Mutating a nanobody against interleukin-17C

The target is interleukin-17C from the fish group Percomorphaceae, possibly just one domain of the protein: MSINSPMETQKQRESSCKQSFRENRRRMDMKQILFFALLLVPAWTCKMFRCYNDTELTGAAERKLRSHYPQPAEPSPTAARHVTLSCPVAQLSSASTAVRDRSLSPWTYVQQPMPDHFPSSYTKAVCLCAGCIQIGEDGVVESHDYNSAEVVQDRVFLKRELCSDGGSYSLRPVSIKVVVGCTCVRASSAS

The starting binder is a nanobody (VHH) of 126 residues: QVQLQESGGGLVQAGGSLRLSCAASGNNIILLEMGWYRQAPGKERELVASIISAGITNYADSVKGRFTISRDNAKNTVYLQMNSLKPEDTAVYYCAADVFYLDSDGRVIGPSEFYWGQGTQVTVSS

Here is the predicted structure of the unmutated complex.
Amino acid sequence: MSINSPMETQKQRESSCKQSFRENRRRMDMKQILFFALLLVPAWTCKMFRCYNDTELTGAAERKLRSHYPQPAEPSPTAARHVTLSCPVAQLSSASTAVRDRSLSPWTYVQQPMPDHFPSSYTKAVCLCAGCIQIGEDGVVESHDYNSAEVVQDRVFLKRELCSDGGSYSLRPVSIKVVVGCTCVRASSAS
Amino acid sequence: QVQLQESGGGLVQAGGSLRLSCAASGNNIILLEMGWYRQAPGKERELVASIISAGITNYADSVKGRFTISRDNAKNTVYLQMNSLKPEDTAVYYCAADVFYLDSDGRVIGPSEFYWGQGTQVTVSS
């Protein structure tokens, strides 16, 4: 029994498949046994993806995420702070306790929409400096002796995909790299 | 309130080049990240390239080495230089931006809001 392997991205969505054995067997005649055996073979090869209508889809996605793909804690979407378009050297202060503000590679947060995914958005970190903040004799400056680099993390989302009936959707887990913060790194050199 | 206006799309032969532009307008805003997405018929919209105000860029694997994103912060404009174009680059290209709104004291009013442009068609013929 072969599991329908995806051969192409589109065919993968259409050919996922399944099986369950029944623990309680009932008496059957020979035709029922042959019919049941034929049904078992397709059932065994298919790992079911369920199709959900519009009213079911969001609830199903939330249940799957909660039970199988726990989501990381995120900063509040309303937690945007004083934001500049440039490296905040003048605002590097010990008054803030947030790591993103105390970092020598500071960052802020934006809300990234994820069309056709659950969650439908996530909080993404955005670096504020190209270099890194340096505290020196002449004050605080952005030094280019080091670079700010994005710290990425793999995160699972559920992508909705149209089922073959054209009116319902399945949910496929996908791993997406998301930026969660920034750090100072040496300028890259040939390795 | 924010409007993103793309320009520079069109028809080009394979191997050719196009430069897309997107200008953002709006009062009392900061544009932290700008970028380009694309959507081919029957496909999902995908990120092509992004650039933050500090100049850090990100590219989809399919365009690395061929496309270059840049921005002019004074003009609130982002550019996408597309070289060595292939028929599979055919799509509607959408400008996108993350926007913070400011009050009269220069303080952030709320969370960032993400905006899309109306899109510009790029068609690459073989």

The site is a set of target strands and their neighboring loops. It offers nonpolar surface at Leu85, Val110, Pro113, Val126, Cys127 and Cys129, along with polar Gln112 and charged Lys124 and Glu150. The nanobody meets it with its framework and all three binding loops, CDR1, CDR2 and CDR3. Residues are numbered sequentially along each chain, not by an antibody scheme.

Each trial makes one mutation in the parent sequence, meaning the best design so far. All structures and outcomes here come from computation, not from an assay.

In trial 1, the binder bearing Ala54 to Gly is predicted to underperform the parent sequence by a wide margin. Ala54 sits in CDR2 and rests against the target's Cys129 and Ala130. Glycine removes its methyl group and makes the backbone more flexible. Either change could unsettle the loop, but the variant has no reliable modelled position on the target, so the cause is uncertain.

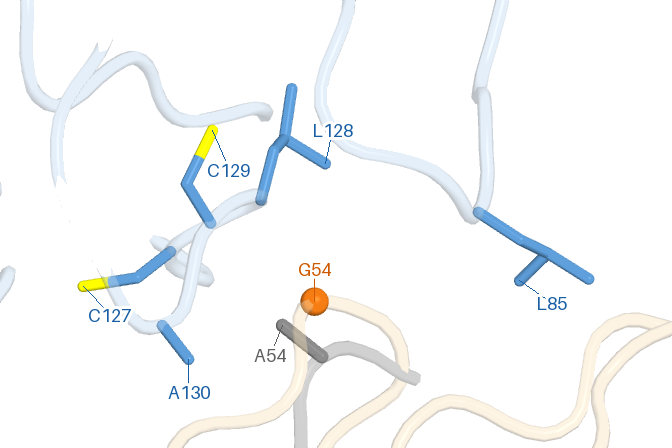
Binder Ala54 to Gly, with the old side chain in gray, the new residue in orange, and target residues including Cys127, Cys129 and Ala130 in blue. Only one of the repeated predictions is pictured each time, with dashes for its possible hydrogen bonds; only those that persist from model to model count as bonds in the text.

Trial 2 changes Ala54 to Phe, and this variant is predicted to bind far less strongly than the parent sequence. A bulky ring replaces the methyl beside the target's Cys129 and Ala130, and again no trustworthy complex emerges. Together with the glycine result, this suggests a spot that welcomes a small side chain but has little room to spare.

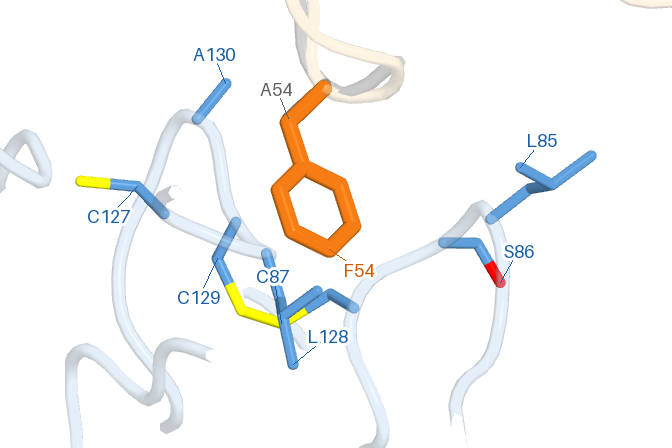
Binder Ala54 to Phe, overlaid on the parent's pose, near target Leu85, Cys87, Cys129 and Ala130.

For trial 3, Asp98 to Glu, the predicted verdict on binding is much worse. Asp98 in CDR3 lies against the target's Val110, a nonpolar partner that offers nothing to a carboxylate. Glutamate keeps the charge and extends it by one carbon, which may make it harder still to accommodate. The variant cannot be placed confidently enough to check.

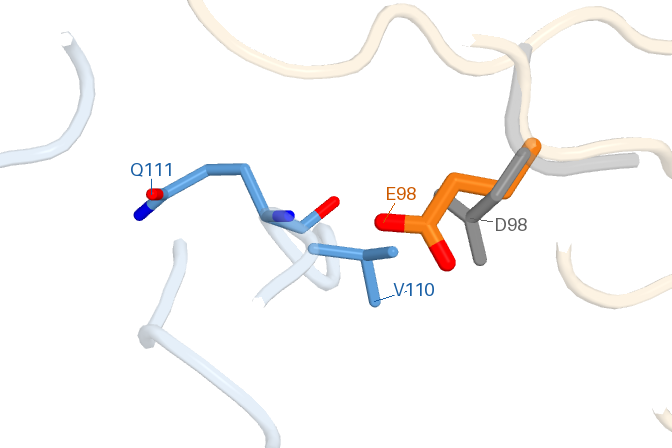
Binder Asp98 to Glu, overlaid on the parent's pose, with target Val110 and Gln111.

In trial 4, the binder carrying Phe100 to Trp is expected to fall far short of the parent sequence. Phe100, also in CDR3, contacts the target's Ala80 and Val110. Tryptophan is aromatic too, but its double ring may be too large for this space. That is an inference, since the variant's binding arrangement is unresolved.

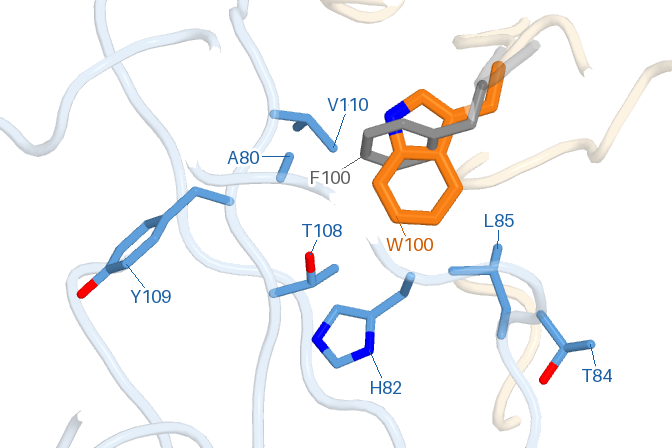
Binder Phe100 to Trp among target Ala80, Leu85, Thr108 and Val110.

Trial 5 takes the binder's Gly110 to Arg, and modelled binding is far weaker than for the parent sequence. This CDR3 glycine only grazes the target's Ala80, and with arginine there is no dependable picture of the interface. Glycine takes little space and allows backbone angles that other residues resist, so a long, charged replacement may crowd the target or distort CDR3.

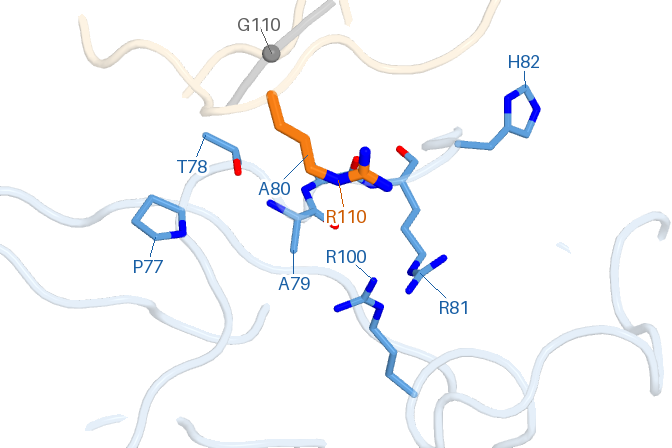
Binder Gly110 to Arg, overlaid on the parent's pose, beside target Pro77 through His82 and Arg100.

For trial 6, Ile52 to Phe, the computed verdict is a steep decline in binding. Ile52 in CDR2 nestles against the target's Val126 and Cys127, whereas the phenylalanine variant finds no convincing placement. Both side chains are hydrophobic, so the likely problem is the size and shape of the ring. The starting design remains the parent.

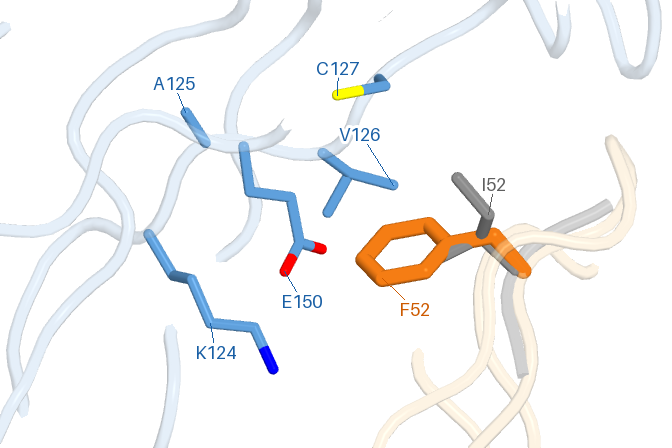
Binder Ile52 to Phe, overlaid on the parent's pose, with target Lys124, Val126, Cys127 and Glu150.

In trial 7, the binder bearing Asn58 to His is predicted to outperform the parent sequence. Asn58 in CDR2 forms a hydrogen bond with the target's Glu150, and histidine keeps it, perhaps with its ring presenting a better-placed donor to the carboxylate. Nearby, the binder's Ile56 gains contact with Glu150 as well, while framework Glu44 trades the target's Lys159 for Asp116. The benefit may therefore involve small adjustments beyond the bond itself. His58 is carried forward.

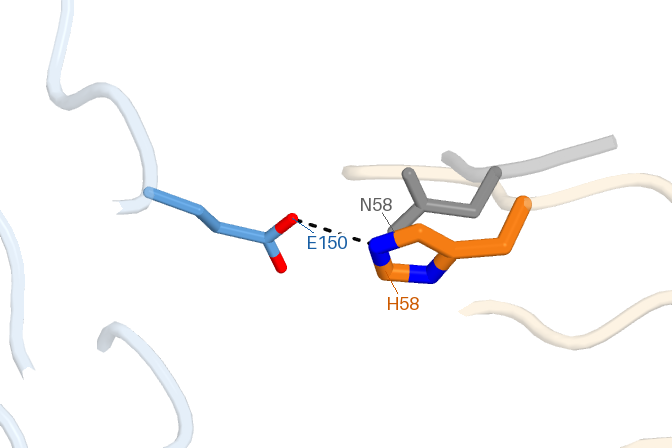
Binder Asn58 to His beside target Glu150.

Trial 8 changes Ile52 to Thr, and the variant is expected to bind far less strongly than the new parent sequence. The smaller, more polar threonine gives up the target's Val126 and Cys127 and only brushes Glu150. The whole binder shifts: its Ile56 picks up target Ser148, but its Leu32 leaves Val126 and its Tyr37 loses a hydrogen bond to Gln112. With phenylalanine also faring badly, position 52 seems to need both the shape and the nonpolar character of isoleucine.

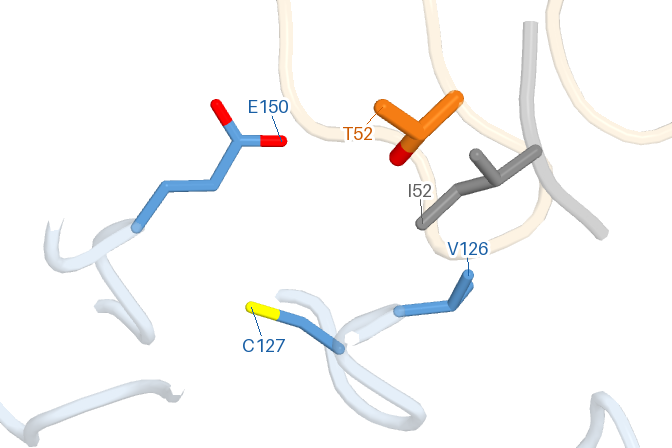
Binder Ile52 to Thr with target Val126, Cys127 and Glu150.

For trial 9, Leu32 to Val, predicted binding holds about steady. Leu32 in CDR1 touches the target's Val126, and valine touches both Val126 and Val110. Elsewhere, the binder's Ile30 gains target Val83, and its Ser53 and Asn73 gain Leu85. In exchange, its Glu44, Ile56 and Phe100 lose Asp116, Glu150 and Leu85, respectively. The changes appear to cancel out, and the parent keeps Leu32.

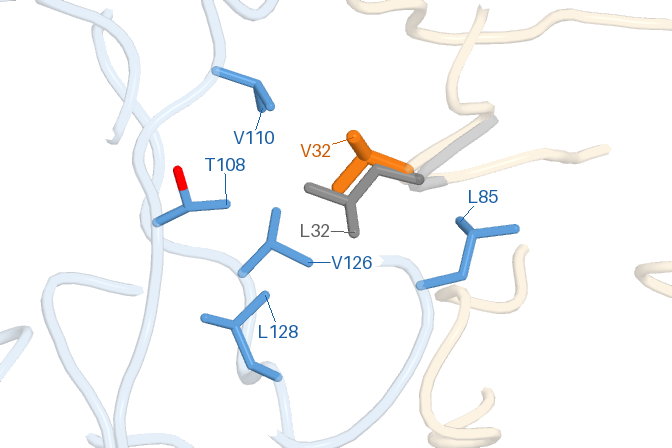
Binder Leu32 to Val among target Leu85, Val110, Val126 and Leu128.

In trial 10, the binder with Phe100 to Tyr is predicted to perform far below the parent sequence. In this parent, Phe100 lies against the target's Leu85 and Val110, and tyrosine does the same, so the contacts do not explain the drop. One possibility is that the added hydroxyl is costly to bury in nonpolar surroundings.

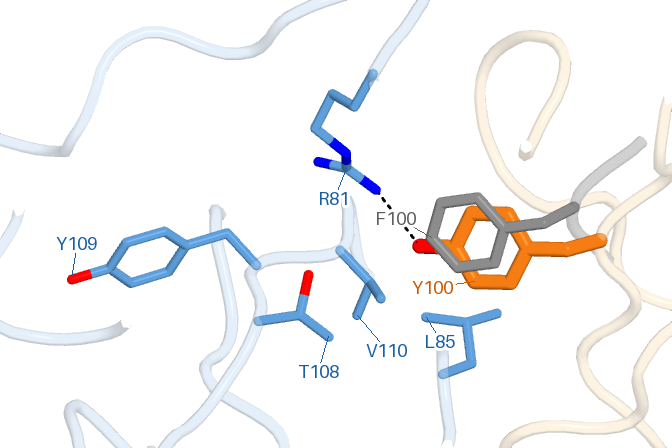
Binder Phe100 to Tyr with target Leu85, Thr108, Tyr109 and Val110.

Trial 11 changes Phe114 to Leu, and computed binding is much weaker than for the parent sequence. Phe114 in CDR3 leans on the target's Pro113, and aromatic rings often pair well with proline. Leucine makes no consistent contact with the target. The binder's framework is affected too, with Tyr37 losing its hydrogen bond to target Gln112 and Glu44 parting from Asp116. The ring probably helps hold this side of the interface in place.

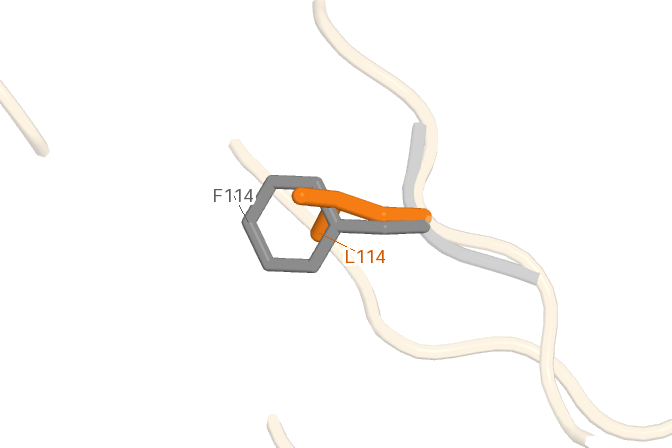
Binder Phe114 to Leu, with the parent overlaid on the variant's pose and no target residue near enough to draw.

For trial 12, Asp98 to Ile, the predicted verdict is improved binding. The target partner is still Val110, but it now meets a branched hydrocarbon instead of a charge. The binder's Arg107 also gains contact with target Val83. Given the poor result with glutamate, a reasonable reading is that this position prefers a nonpolar group, which is easier to take out of water than a carboxylate. Ile98 joins His58 in the parent sequence.

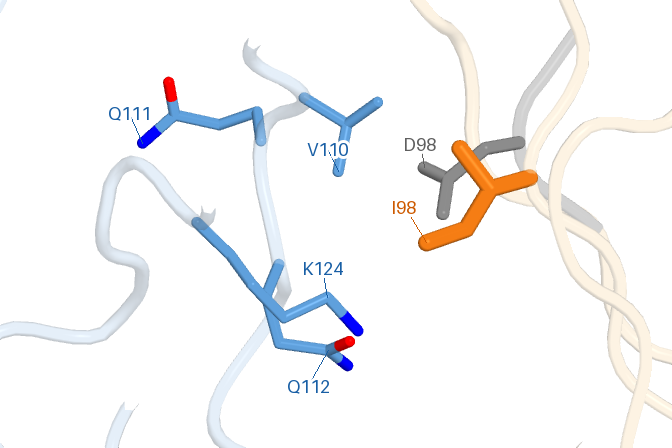
Binder Asp98 to Ile with target Val110, Gln111, Gln112 and Lys124.

In trial 13, the binder bearing Ala54 to Val is predicted to perform much like the parent sequence. Alanine here contacts the target's Cys129, and valine reaches Ala130 as well, to no clear advantage. Alongside the earlier glycine and phenylalanine results, this points to a tolerated range of small nonpolar side chains. Ala54 stays.

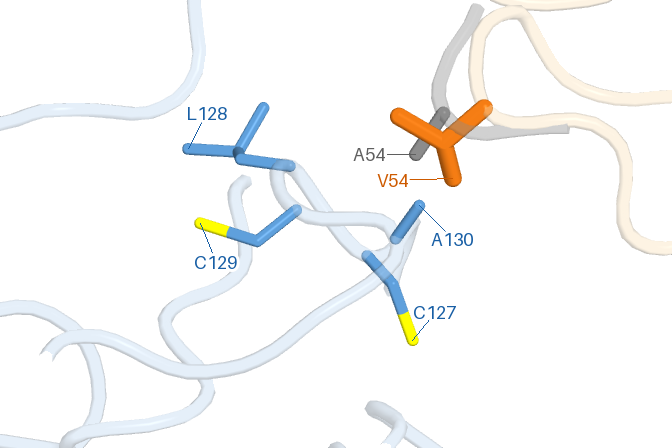
Binder Ala54 to Val beside target Cys127 through Ala130.

Trial 14 changes Leu32 to Gly, and the variant is predicted to bind far more weakly than the parent sequence. The side chain that meets the target's Val126 is gone, and the binder can no longer be positioned with confidence. Since valine is tolerated, this spot seems to need some hydrophobic bulk, though extra flexibility in CDR1 could also contribute.

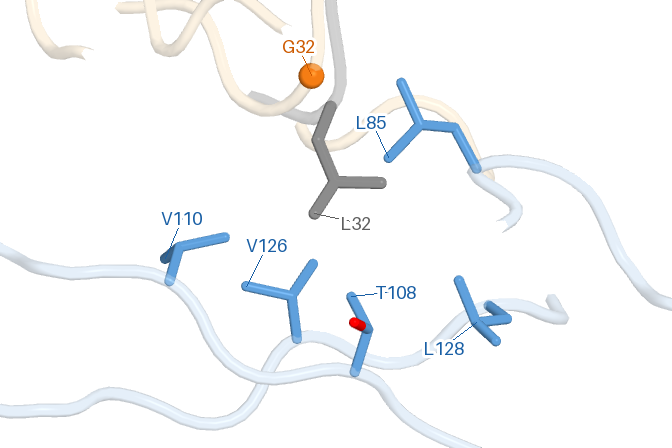
Binder Leu32 to Gly among target Leu85, Val110, Val126 and Leu128.

For trial 15, Phe100 to Ser, the modelled verdict is roughly unchanged binding. Phe100 in this parent contacts the target's Thr78, Leu85 and Val110, while serine just skims Leu85. The binder's Leu32 moves from target Val126 to Leu85 and Thr108, which may compensate, although its Ser112 loses a hydrogen bond to the backbone of target Gln111. Removing the ring thus seems easier to tolerate than enlarging it, with the caveat that the tryptophan and tyrosine trials use earlier parents. Phe100 is retained.

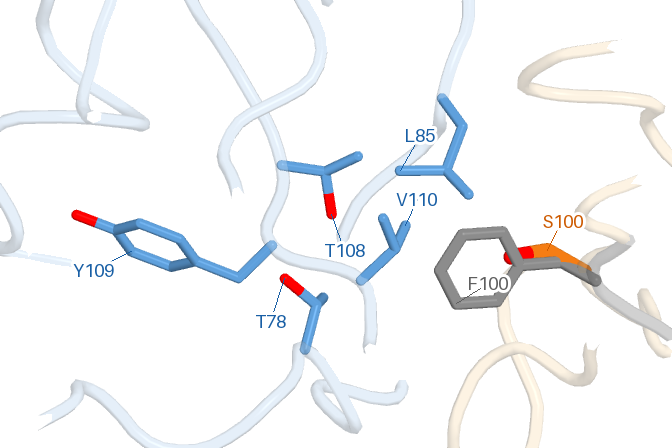
Binder Phe100 to Ser with target Thr78, Leu85, Thr108 and Val110.

The best design overall comes from trial 12 and combines Asn58 to His with Asp98 to Ile: QVQLQESGGGLVQAGGSLRLSCAASGNNIILLEMGWYRQAPGKERELVASIISAGITHYADSVKGRFTISRDNAKNTVYLQMNSLKPEDTAVYYCAAIVFYLDSDGRVIGPSEFYWGQGTQVTVSS

Its interface is modelled with confidence, and its predicted binding is far better than that of the starting design.

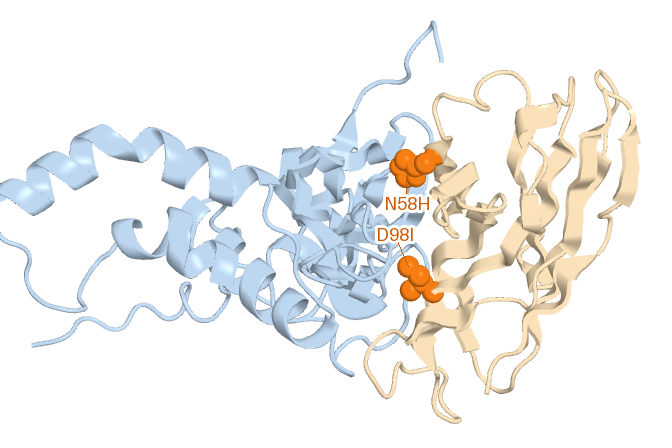
The whole final complex, with the target in pale blue, the binder in pale orange, and the side chains of binder His58 and Ile98 as orange spheres.

Against this target, the predictions favor well-fitted nonpolar side chains on the strands. In the binder, that means isoleucine at 52 against target Val126 and Cys127, leucine or valine at 32 against Val126, isoleucine rather than an acid at 98 against Val110, and phenylalanine at 114 against Pro113. Binder position 54 suits alanine or valine beside the target's Cys129, and position 58 favors histidine as a hydrogen-bond partner for Glu150. The final model also retains a salt bridge from binder Glu33 to target Lys124 and hydrogen bonds from binder Tyr37 and Ser112, though no trial mutates these residues.

The predictions disfavor glycine at binder positions 32 and 54, phenylalanine at 52 and 54, threonine at 52, glutamate at 98, arginine at 110 and leucine at 114. Position 100 appears able to give up its ring in the final design, but tyrosine and tryptophan are both predicted to be costly there.